Mutational analysis of a nanobody designed against HndA

The starting design is a 119-residue nanobody (VHH) modelled against the bacterial NADP-reducing hydrogenase subunit HndA. It sits across a helical face of the target, a neighbouring strand and the adjoining loops. All structures and binding effects described here are inferred by computation, and none has been measured. Residues are numbered sequentially along each chain shown, not by an antibody scheme.

Target sequence, possibly a single domain: MNGKVKIRLCMGSSCFTRGNNKAIELIKEYISENNLEQSIELSGSLCEGKCSSGPHITIDDKEYDDIKPESVLDLIRIHLREKGIIN

Starting design: EVQLVESGGGLVQAGGSLRLSCAASGFTSNKYYDYWYRQAPGKQRVVVASIYEDYLLAYSNSVKGRFTISRDNAKNTVYLQMNSLKPEDTAVYYCARLSAGGGGAQMHWGQGTQVTVSS

Predicted structure:
């Protein structure tokens, strides 16, 4: 899709309790506060056996493991800049 | 006291459809992380669908395209629409809710509802 950053968050209960529950709230807030609904596609996944190395987040097909929620926005901004969506 | 109550299970022929309901009560959080799990005879309980609020969904590969999870926040009820049912979908289906209460995140389970798909 043209100019969208795709974020896929593991929604398994272990990934959620290790930090993805907070990460999804931060991402949702960031999208709303910056009017990025047309620029960011947020979707869920189930890890199906990989939860021990979680939490798992994929941005534009790049997999990130063990990412703290407060760092997720920095990663999202990097991908947005690479696509020219923000400065 | 928090409670999850499943309903809508039953016997159906292969190719048929069922809609499961999970009524939630007693939860104080407004942020709901809901799941449908199933446990087939002799197998471990596995997640088949999840929903966060009204907008973030995930499915296992075995049910993707056939099952749809949804939620009605006004009724505090989670649904699983199951289409194109197969005999391998036979299982006890459990709804579960992950809550972030005062004592940290905690998974709550319903009692389960039996789904049997005959060939």
């Amino acid at each position: 899709m043209n100019g969208k950053v795709k974020i896929r968050l593991c929604m398994g209960s272990s990934c959620f309790t290790r930090g993805n529950n907070k990460a999804i709230e931060l991402i949702k807030e960031y999208i709303s506060e910056n009017n990025l609904e047309q620029s960011i596609e947020l979707s869920g996944s189930l890890c199906e056996g990989k939860c021990s190395s979680g939490p798992h987040i994929t941005i534009d097909d790049k997999e990130y493991d063990d990412i703290k929620p407060e760092s997720v926005l920095d990663l999202i901004r990097i991908h947005l800049r690479e696509k020219g969506i923000i400065n | 006291e928090v409670q999850l109550v499943e309903s809508g299970g039953g016997l159906v022929q292969a190719g048929g459809s069922l809609r499961l309901s999970c009524a939630a009560s007693g939860f104080t959080s407004n942020k709901y992380y809901d799941y449908w799990y199933r446990q087939a005879p002799g197998k471990q309980r596995v997640v088949v669908a999840s929903i966060y609020e009204d907008y973030l969904l995930a499915y296992s590969n075995s049910v993707k395209g056939r099952f749809t999870i949804s939620r009605d926040n006004a009724k505090n009820t989670v649904y699983l629409q199951m289409n194109s049912l197969k005999p391998e979908d036979t299982a006890v289906y459990y709804c579960a809710r992950l809550s972030a209460g005062g004592g940290g995140a905690q998974m709550h389970w319903g009692q389960g509802t039996q789904v049997t798909v005959s060939s």

The binder's CDR2 lies along the target strand. Its Leu57 forms a backbone hydrogen bond with target Gly44, while Leu56 rests on target Met11, Ile24 and Leu42 to Gly44, and Ala58 on target Met11 and Gly44 to Leu46. Binder Tyr52 and Tyr55 meet target Ile24 and Lys28, respectively. In CDR1, Lys31 forms a salt bridge with target Glu25, Tyr33 lies against target Phe16 and Asn21, and Tyr35 touches target Ser13 and hydrogen-bonds to the backbone of target Met11. Leu98 of CDR3 covers target Ser13 and Phe16. From the framework, Val47 contacts target Leu46, and the Asn61 backbone hydrogen-bonds to target Glu48.

Each trial mutates the best design so far, called the reference, and is compared with it. All mutations are in the binder.

Trial 1. With Y35R+Y52F+A58G included, the binder is predicted to fall far short of the reference, which remains the starting design. No reliable pose emerges, so the new contacts are unknown. The mutations replace the tyrosine that bonds to target Met11, remove a hydroxyl near target Ile24 and delete the methyl group facing the target strand. Any of these could contribute.

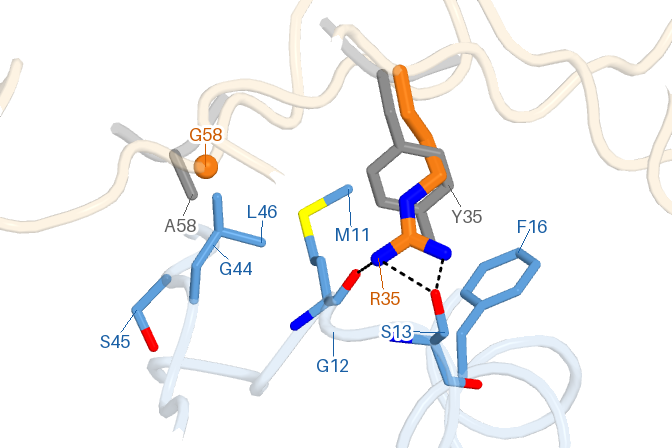
Y35R and A58G are shown near target Met11, Ser13, Phe16 and Gly44 to Leu46, with old side chains in gray, new ones in orange and target residues in blue. Throughout, dashed lines are the polar contacts of just the one model drawn; the description keeps to bonds found in a majority of the models.

Trial 2. Summed up in a word, the predicted effect of K31R is neutral. Arginine makes the same salt bridge with target Glu25 as lysine does, suggesting that either long, positive side chain serves here. Lys31 stays in the reference.

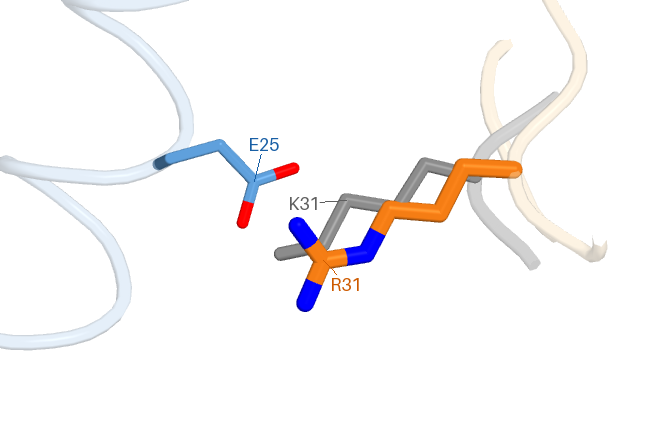
K31R is shown beside target Glu25.

Trial 3. What Y33I produces in the model is much tighter binding. The tyrosine lies against target Phe16 and Asn21, whereas isoleucine contacts target Phe16 and Met11. Binder Tyr35 also gains contact with target Gly12, and binder Ala100 now touches target Phe16 and bonds through its backbone to target Asn21. A compact aliphatic side chain probably fits this nonpolar patch better and lets the neighbouring loop approach. The variant becomes the reference.

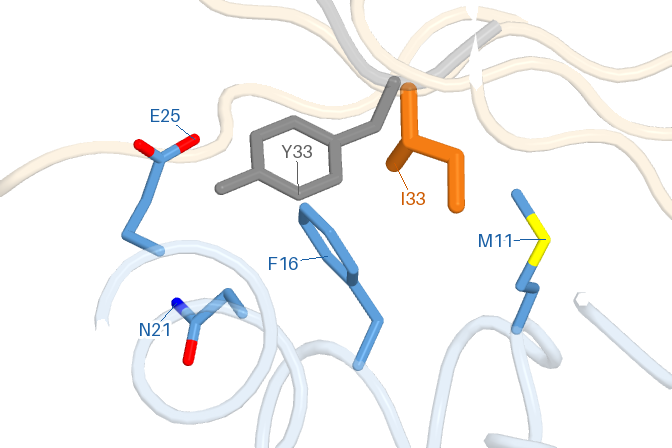
Y33I is shown among target Met11, Phe16, Asn21 and Glu25.

Trial 4. Carrying Y55W, the binder is expected to track the reference closely. Tryptophan keeps the contact with target Lys28 and extends to target Ile24 and Leu42, but binder Glu53 now lies near the similarly charged target Glu25. Repulsion may offset the broader packing, or the added surface may simply be worth little. The mutation is not kept.

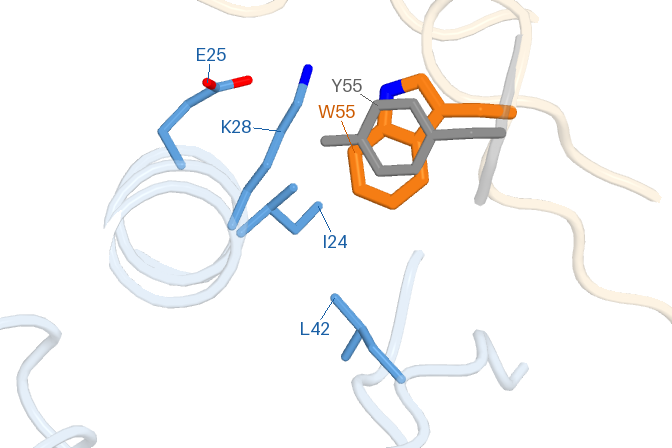
Y55W is shown with target Ile24, Glu25, Lys28 and Leu42.

Trial 5. For S50G+L57Q+Y59S+A100E, the computed verdict is neutral, and the reference stands. Gly50 gives up most of the serine's contact with target Met11, Gln57 lacks the backbone bond to target Gly44, and position 59 remains peripheral. Glu100 hydrogen-bonds to target Asn21 but leaves target Phe16. Binder Ala58 also loses target Met11 and Leu46, and binder Glu53 approaches target Glu25. The contacts do not explain why these losses are tolerated.

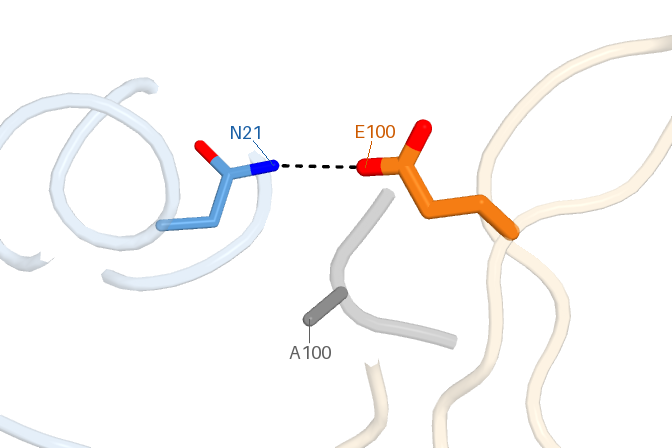
A100E is shown near target Asn21, with the old binder superposed on the new pose.

Trial 6. K31N yields weaker predicted binding and is discarded. The shorter, uncharged asparagine loses the salt bridge to target Glu25 and finds no lasting partner. Binder Ala100 also loses its hold on target Phe16 and Asn21. Together with the tolerance for arginine in trial 2, this suggests that a positive charge within reach of target Glu25 is useful.

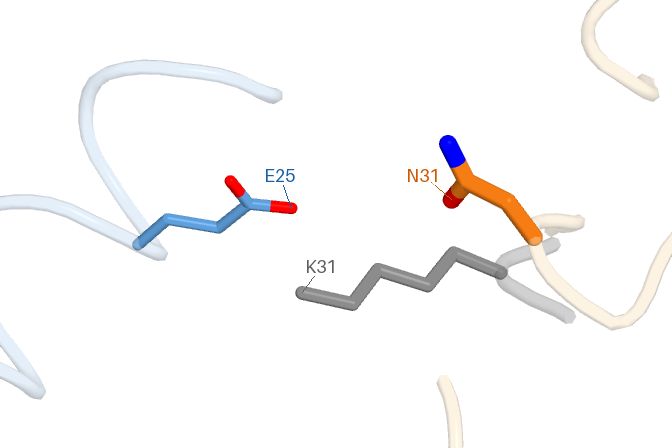
K31N is shown beside target Glu25.

Trial 7. With E53R+Y55W+L57T+A100M in place, the binder is predicted to outbind the reference. Where Glu53 has no stable contact, Arg53 forms a salt bridge with target Glu25, and binder Lys31 relinquishes its own. Trp55 spreads over target Ile24, Lys28 and Leu42. Thr57 preserves the backbone bond to target Gly44, although binder Leu56 loses contact with that residue. Met100 rests on target Thr17 in place of the alanine's contacts with target Phe16 and Asn21. Because Y55W alone is neutral, the charge reversal is an attractive explanation, but it is not tested separately. All four mutations pass into the new reference.

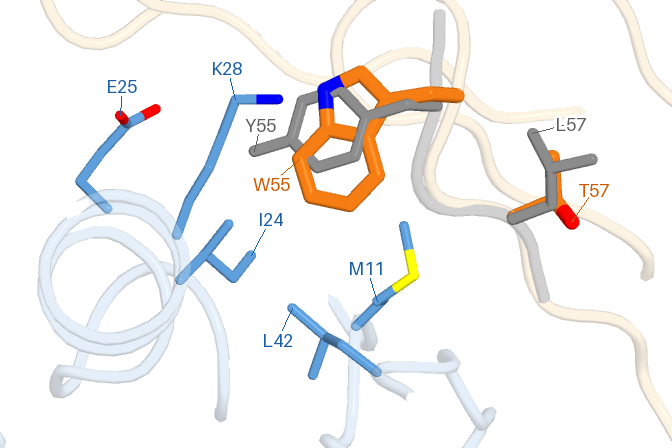
Y55W and L57T are shown with target Met11, Ile24, Glu25, Lys28 and Leu42.

Trial 8. In brief, L56E+T57V+M107D is predicted to be far worse, and it is not adopted. Glu56 keeps the leucine's neighbours and adds a salt bridge to target Lys28, yet it places a carboxylate among target Met11, Ile24 and Leu42. Stripping water from that charge may cost more than the bridge returns. Val57 also loses the backbone bond to target Gly44, and Asp107 loses a faint contact with target Ser13. Elsewhere, binder Ser50 and Trp55 part from target Met11 and Leu42, respectively, while binder Met100 gains target Asn21.

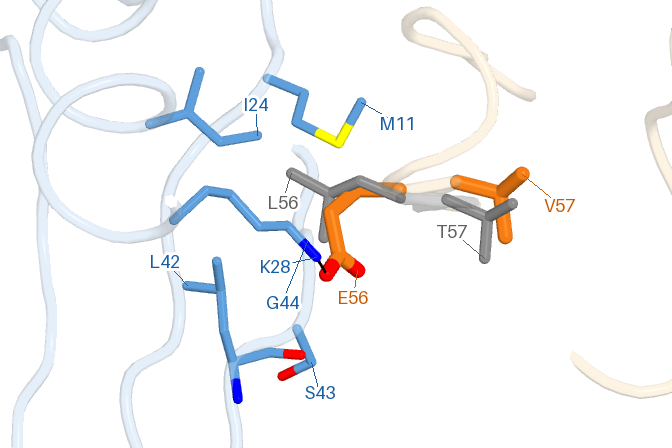
L56E and T57V are shown with target Met11, Ile24, Lys28 and Leu42 to Gly44.

Trial 9. What S29E produces is essentially unaltered binding in the model. Neither serine nor glutamate engages the target steadily from this CDR1 position, which probably explains the tolerance. Binder Lys31 gains packing and a hydrogen bond with target Asn21, without evident benefit. The reference is unchanged.

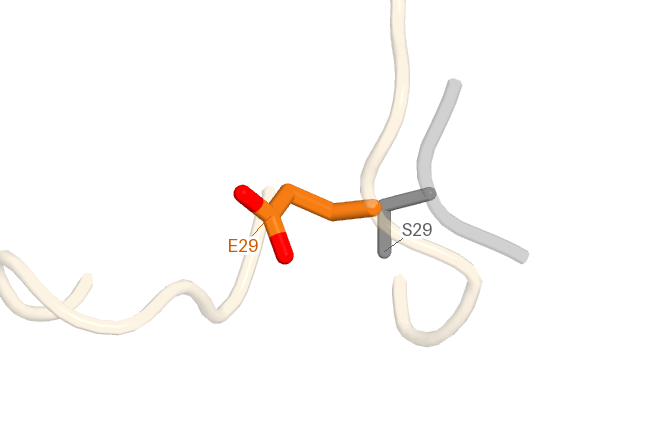
S29E is shown with no target residue close enough to be drawn.

Trial 10. Once Y59L+S99V+G101L is included, the binder is expected to bind more tightly than the reference. Leu59, like the tyrosine before it, only grazes target Leu46, and positions 99 and 101 make no persistent target contact before or after. Binder Ala58 and Leu98 even lose contact with target Met11 and Thr17, respectively. The contacts therefore do not account for the gain, though an effect on loop conformation is possible. This variant becomes the reference.

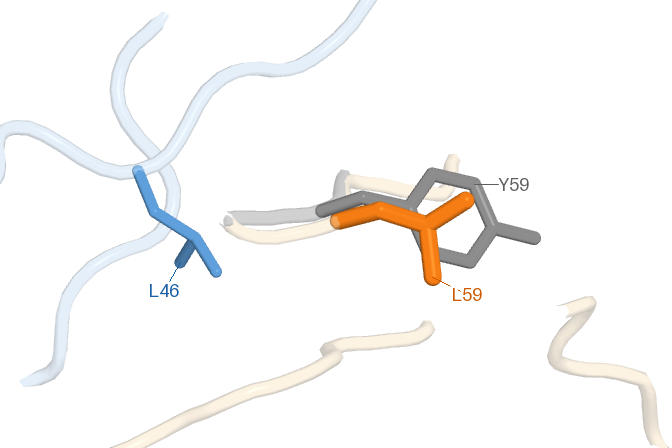
Y59L is shown beside target Leu46.

Trial 11. The computed verdict on I33S+Y52F+R53Y+L56I is far worse, so the reference stands. Ser33 keeps target Phe16 but no longer reaches target Met11. Binder Tyr52 by now touches and hydrogen-bonds to target Glu25, and phenylalanine does neither. Tyr53 offers that glutamate a hydrogen bond in place of a salt bridge, while Ile56 retains the leucine's contacts and adds target Gly44. Binder Tyr35 loses a bond to the backbone of target Ser13, and binder Trp55 loses target Ile24. Thinner nonpolar packing and poorer pairing with the glutamate are plausible causes. The return of contacts from binder Lys31 to target Glu25 and binder Leu98 to target Thr17 does not compensate.

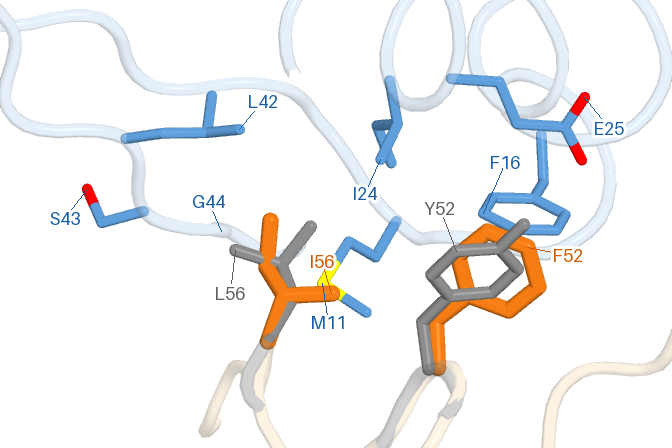
L56I and Y52F are shown with target Met11, Phe16, Ile24, Glu25 and Leu42 to Gly44.

Trial 12. L59I leaves predicted binding about where it was. Both isomers merely brush target Leu46, so the branching of this side chain appears to matter little. The reference keeps Leu59.

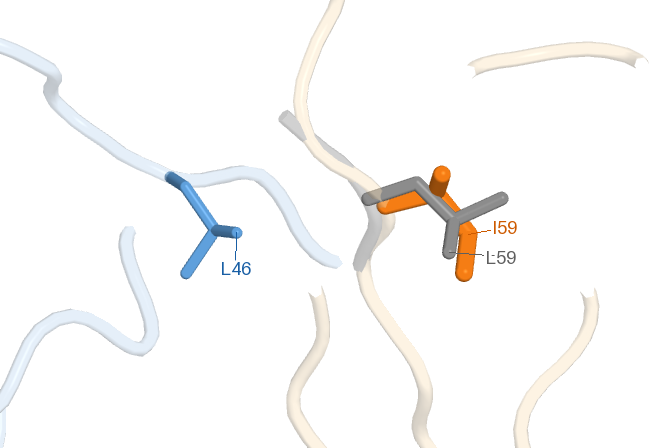
L59I is shown beside target Leu46.

Trial 13. With Y35A+W55Q+A58H+M107S, the binder is predicted to underperform the reference by a wide margin, and the set is dropped. The variant cannot be placed on the target with confidence, so only the old contacts are informative. Alanine cannot reproduce the hydrogen bonds from binder Tyr35 to the backbone of target Met11 and Ser13. Glutamine lacks the broad ring that covers target Ile24, Lys28 and Leu42, and histidine may be too large where binder Ala58 meets the target strand. Binder Met107 has only a marginal contact to lose.

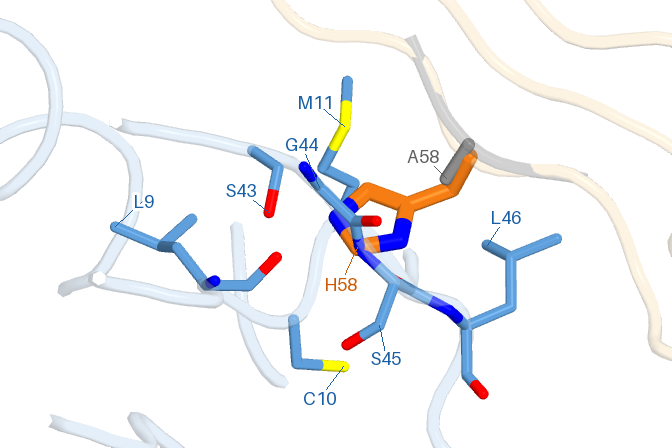
A58H is shown near target Leu9 to Met11 and Ser43 to Leu46, with the variant superposed on the earlier design's pose.

Trial 14. In a word, the modelled effect of M100L is neutral. Methionine lies on target Phe16 and Thr17 in the current reference, and leucine on target Phe16 and Asn21. Either nonpolar side chain seems adequate to cover the aromatic ring, and Met100 is retained in the binder.

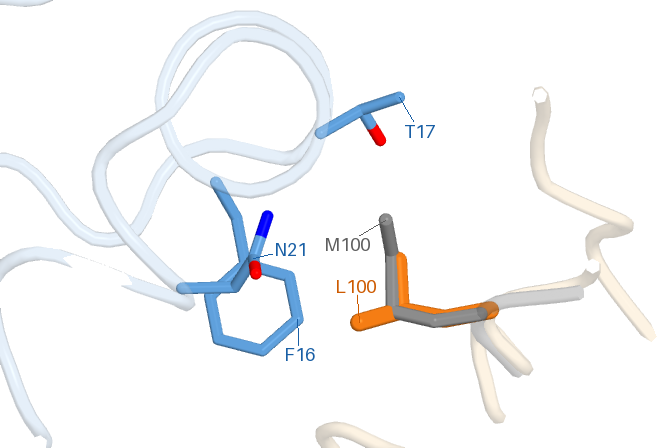
M100L is shown with target Phe16, Thr17 and Asn21.

Trial 15. I51V produces no appreciable change in predicted binding. Isoleucine and valine each make only glancing contact with target Met11, so shortening the side chain probably removes little from the interface. The reference keeps Ile51.

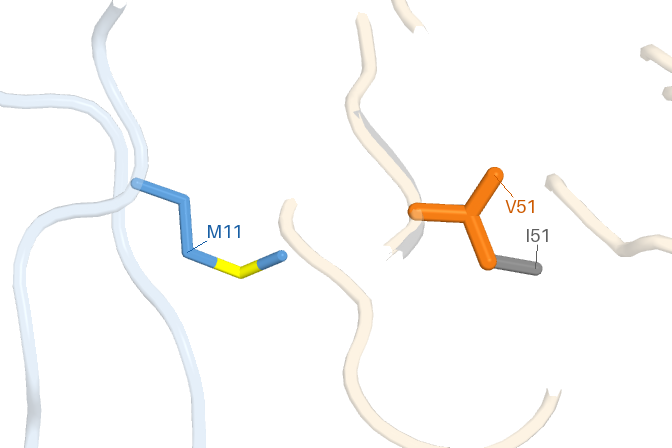
I51V is shown beside target Met11.

Trial 16. As long as it carries R53E+T57L+L59Y+L101G, the binder is expected to trail the reference, which is retained. Each mutation restores a starting residue. Glu53 forms a salt bridge with target Lys28, but it faces target Glu25 with a like charge where arginine paired with it, and binder Tyr52 loses its packing on that glutamate. Binder Leu98 regains target Thr17, and the other mutated positions have little or no target contact in either form. Position 53 is the most visible suspect, although the set also undoes part of trial 10.

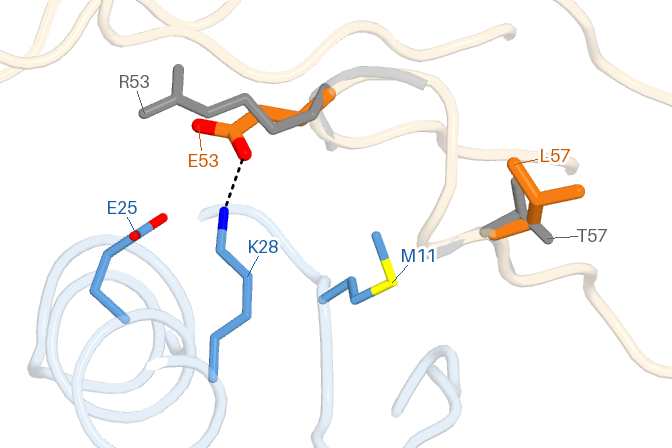
R53E and T57L are shown with target Met11, Glu25 and Lys28.

Trial 17. Put briefly, the prediction for Y52V+A58Y+L59H+M100F is far worse, and none of these mutations is kept. The model settles on no dependable pose. Valine cannot supply the hydrogen bond from binder Tyr52 to target Glu25 and offers less surface to target Phe16 and Ile24. Tyrosine at position 58 may crowd target Gly44 to Leu46. Trials 1 and 13 also replace Ala58 and lack a reliable pose, which hints at a narrow size tolerance, but other mutations accompany it each time.

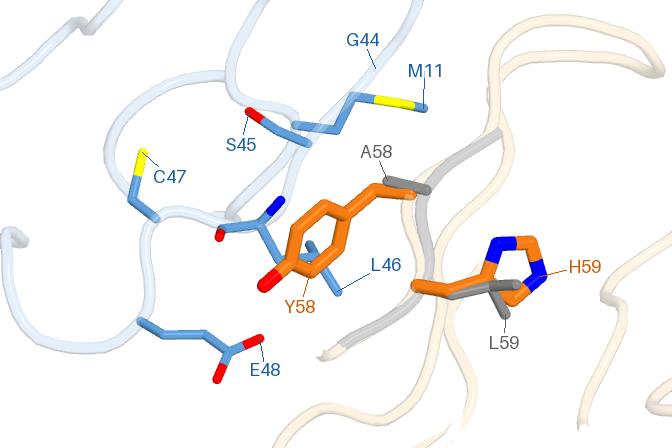
A58Y and L59H are shown near target Met11 and Gly44 to Glu48, with the variant superposed on the earlier design's pose.

Trial 18. What S50N produces is much weaker predicted binding, and the reference keeps Ser50. Asparagine maintains the contact with target Met11 and even adds a hydrogen bond to its backbone, while binder Ala58 loses target Leu46. The larger amide may wedge into a confined space and disturb the adjacent packing. This would fit the tolerance of glycine within trial 5, although the contact changes are modest for so large an effect.

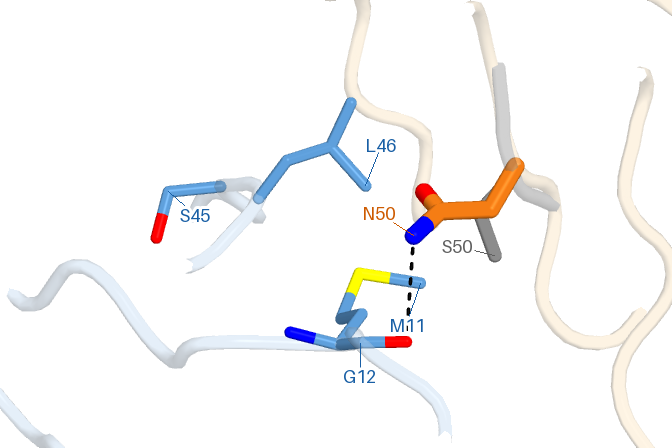
S50N is shown with target Met11, Gly12, Ser45 and Leu46.

Trial 19. With R53E+L59Y+M100F+G103D included, the binder is predicted to underperform the reference, which again stands. Glu53 exchanges the salt bridge to target Glu25 for one to target Lys28 and sits close to a like charge. Phe100 keeps target Phe16 and trades target Thr17 for Asn21, Asp103 makes no lasting contact, and binder Ala58 regains target Met11. The resemblance to trial 16 supports a preference for arginine over glutamate at position 53, with the caveat that both trials also contain L59Y.

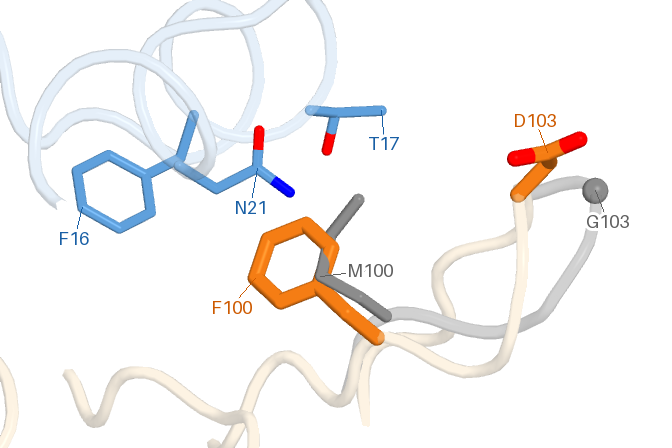
M100F and G103D are shown with target Phe16, Thr17 and Asn21.

The best design overall is the reference established in trial 10, which differs from the start by Y33I+E53R+Y55W+L57T+Y59L+S99V+A100M+G101L. It is predicted to bind far better than the starting design, and its interface is modelled with confidence.

Final design: EVQLVESGGGLVQAGGSLRLSCAASGFTSNKYIDYWYRQAPGKQRVVVASIYRDWLTALSNSVKGRFTISRDNAKNTVYLQMNSLKPEDTAVYYCARLVMLGGGAQMHWGQGTQVTVSS

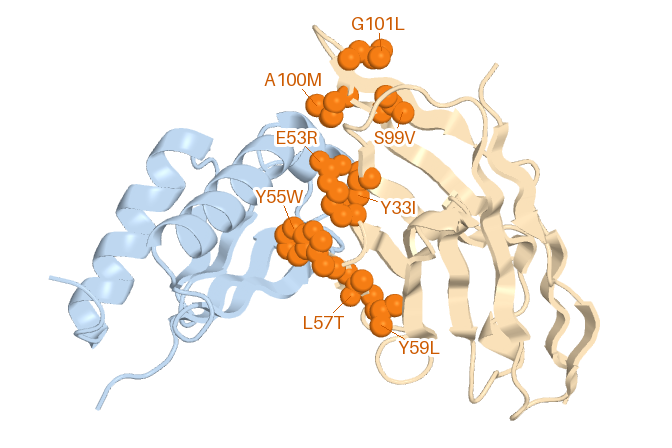
The whole final complex is shown with the target in pale blue, the binder in pale orange and the side chains that differ from the start as orange spheres.

The predictions favor a binder that covers target Met11, Phe16, Ile24 and Leu42 with well-fitted nonpolar side chains. Isoleucine at binder position 33 is the clearest preference, being the only gain traced to a single mutation. Binder Tyr52, Trp55 and Leu56 continue this surface, with tyrosine about as good at 55, and methionine or leucine serves at 100. Binder Tyr35 supplies hydrogen bonds to the backbone of target Met11 and Ser13, and binder Leu98 also rests on the latter. The framework contacts from Val47 and Asn61 to target Leu46 and Glu48 are present at both start and finish but are untested.

The predictions also favor a positive partner for target Glu25, provided first by binder Lys31 and finally by Arg53, alongside the hydrogen bond from Tyr52. Small residues appear to suit the close approach to target Met11 and the strand, with serine at binder position 50 and alanine at 58. Binder positions 29, 51 and 59 tolerate the single substitutions tried. The changes to avoid are asparagine at 50 and removal of the charge at 31 while it alone pairs with target Glu25. On the less certain evidence of combined mutations, the predictions also disfavor glutamate at 53 or 56, serine at 33, replacement of Ala58, and loss of the tyrosines at 35 and 52. An added hydrogen bond or salt bridge does not by itself ensure tighter predicted binding when the side chain is otherwise ill suited to its surroundings.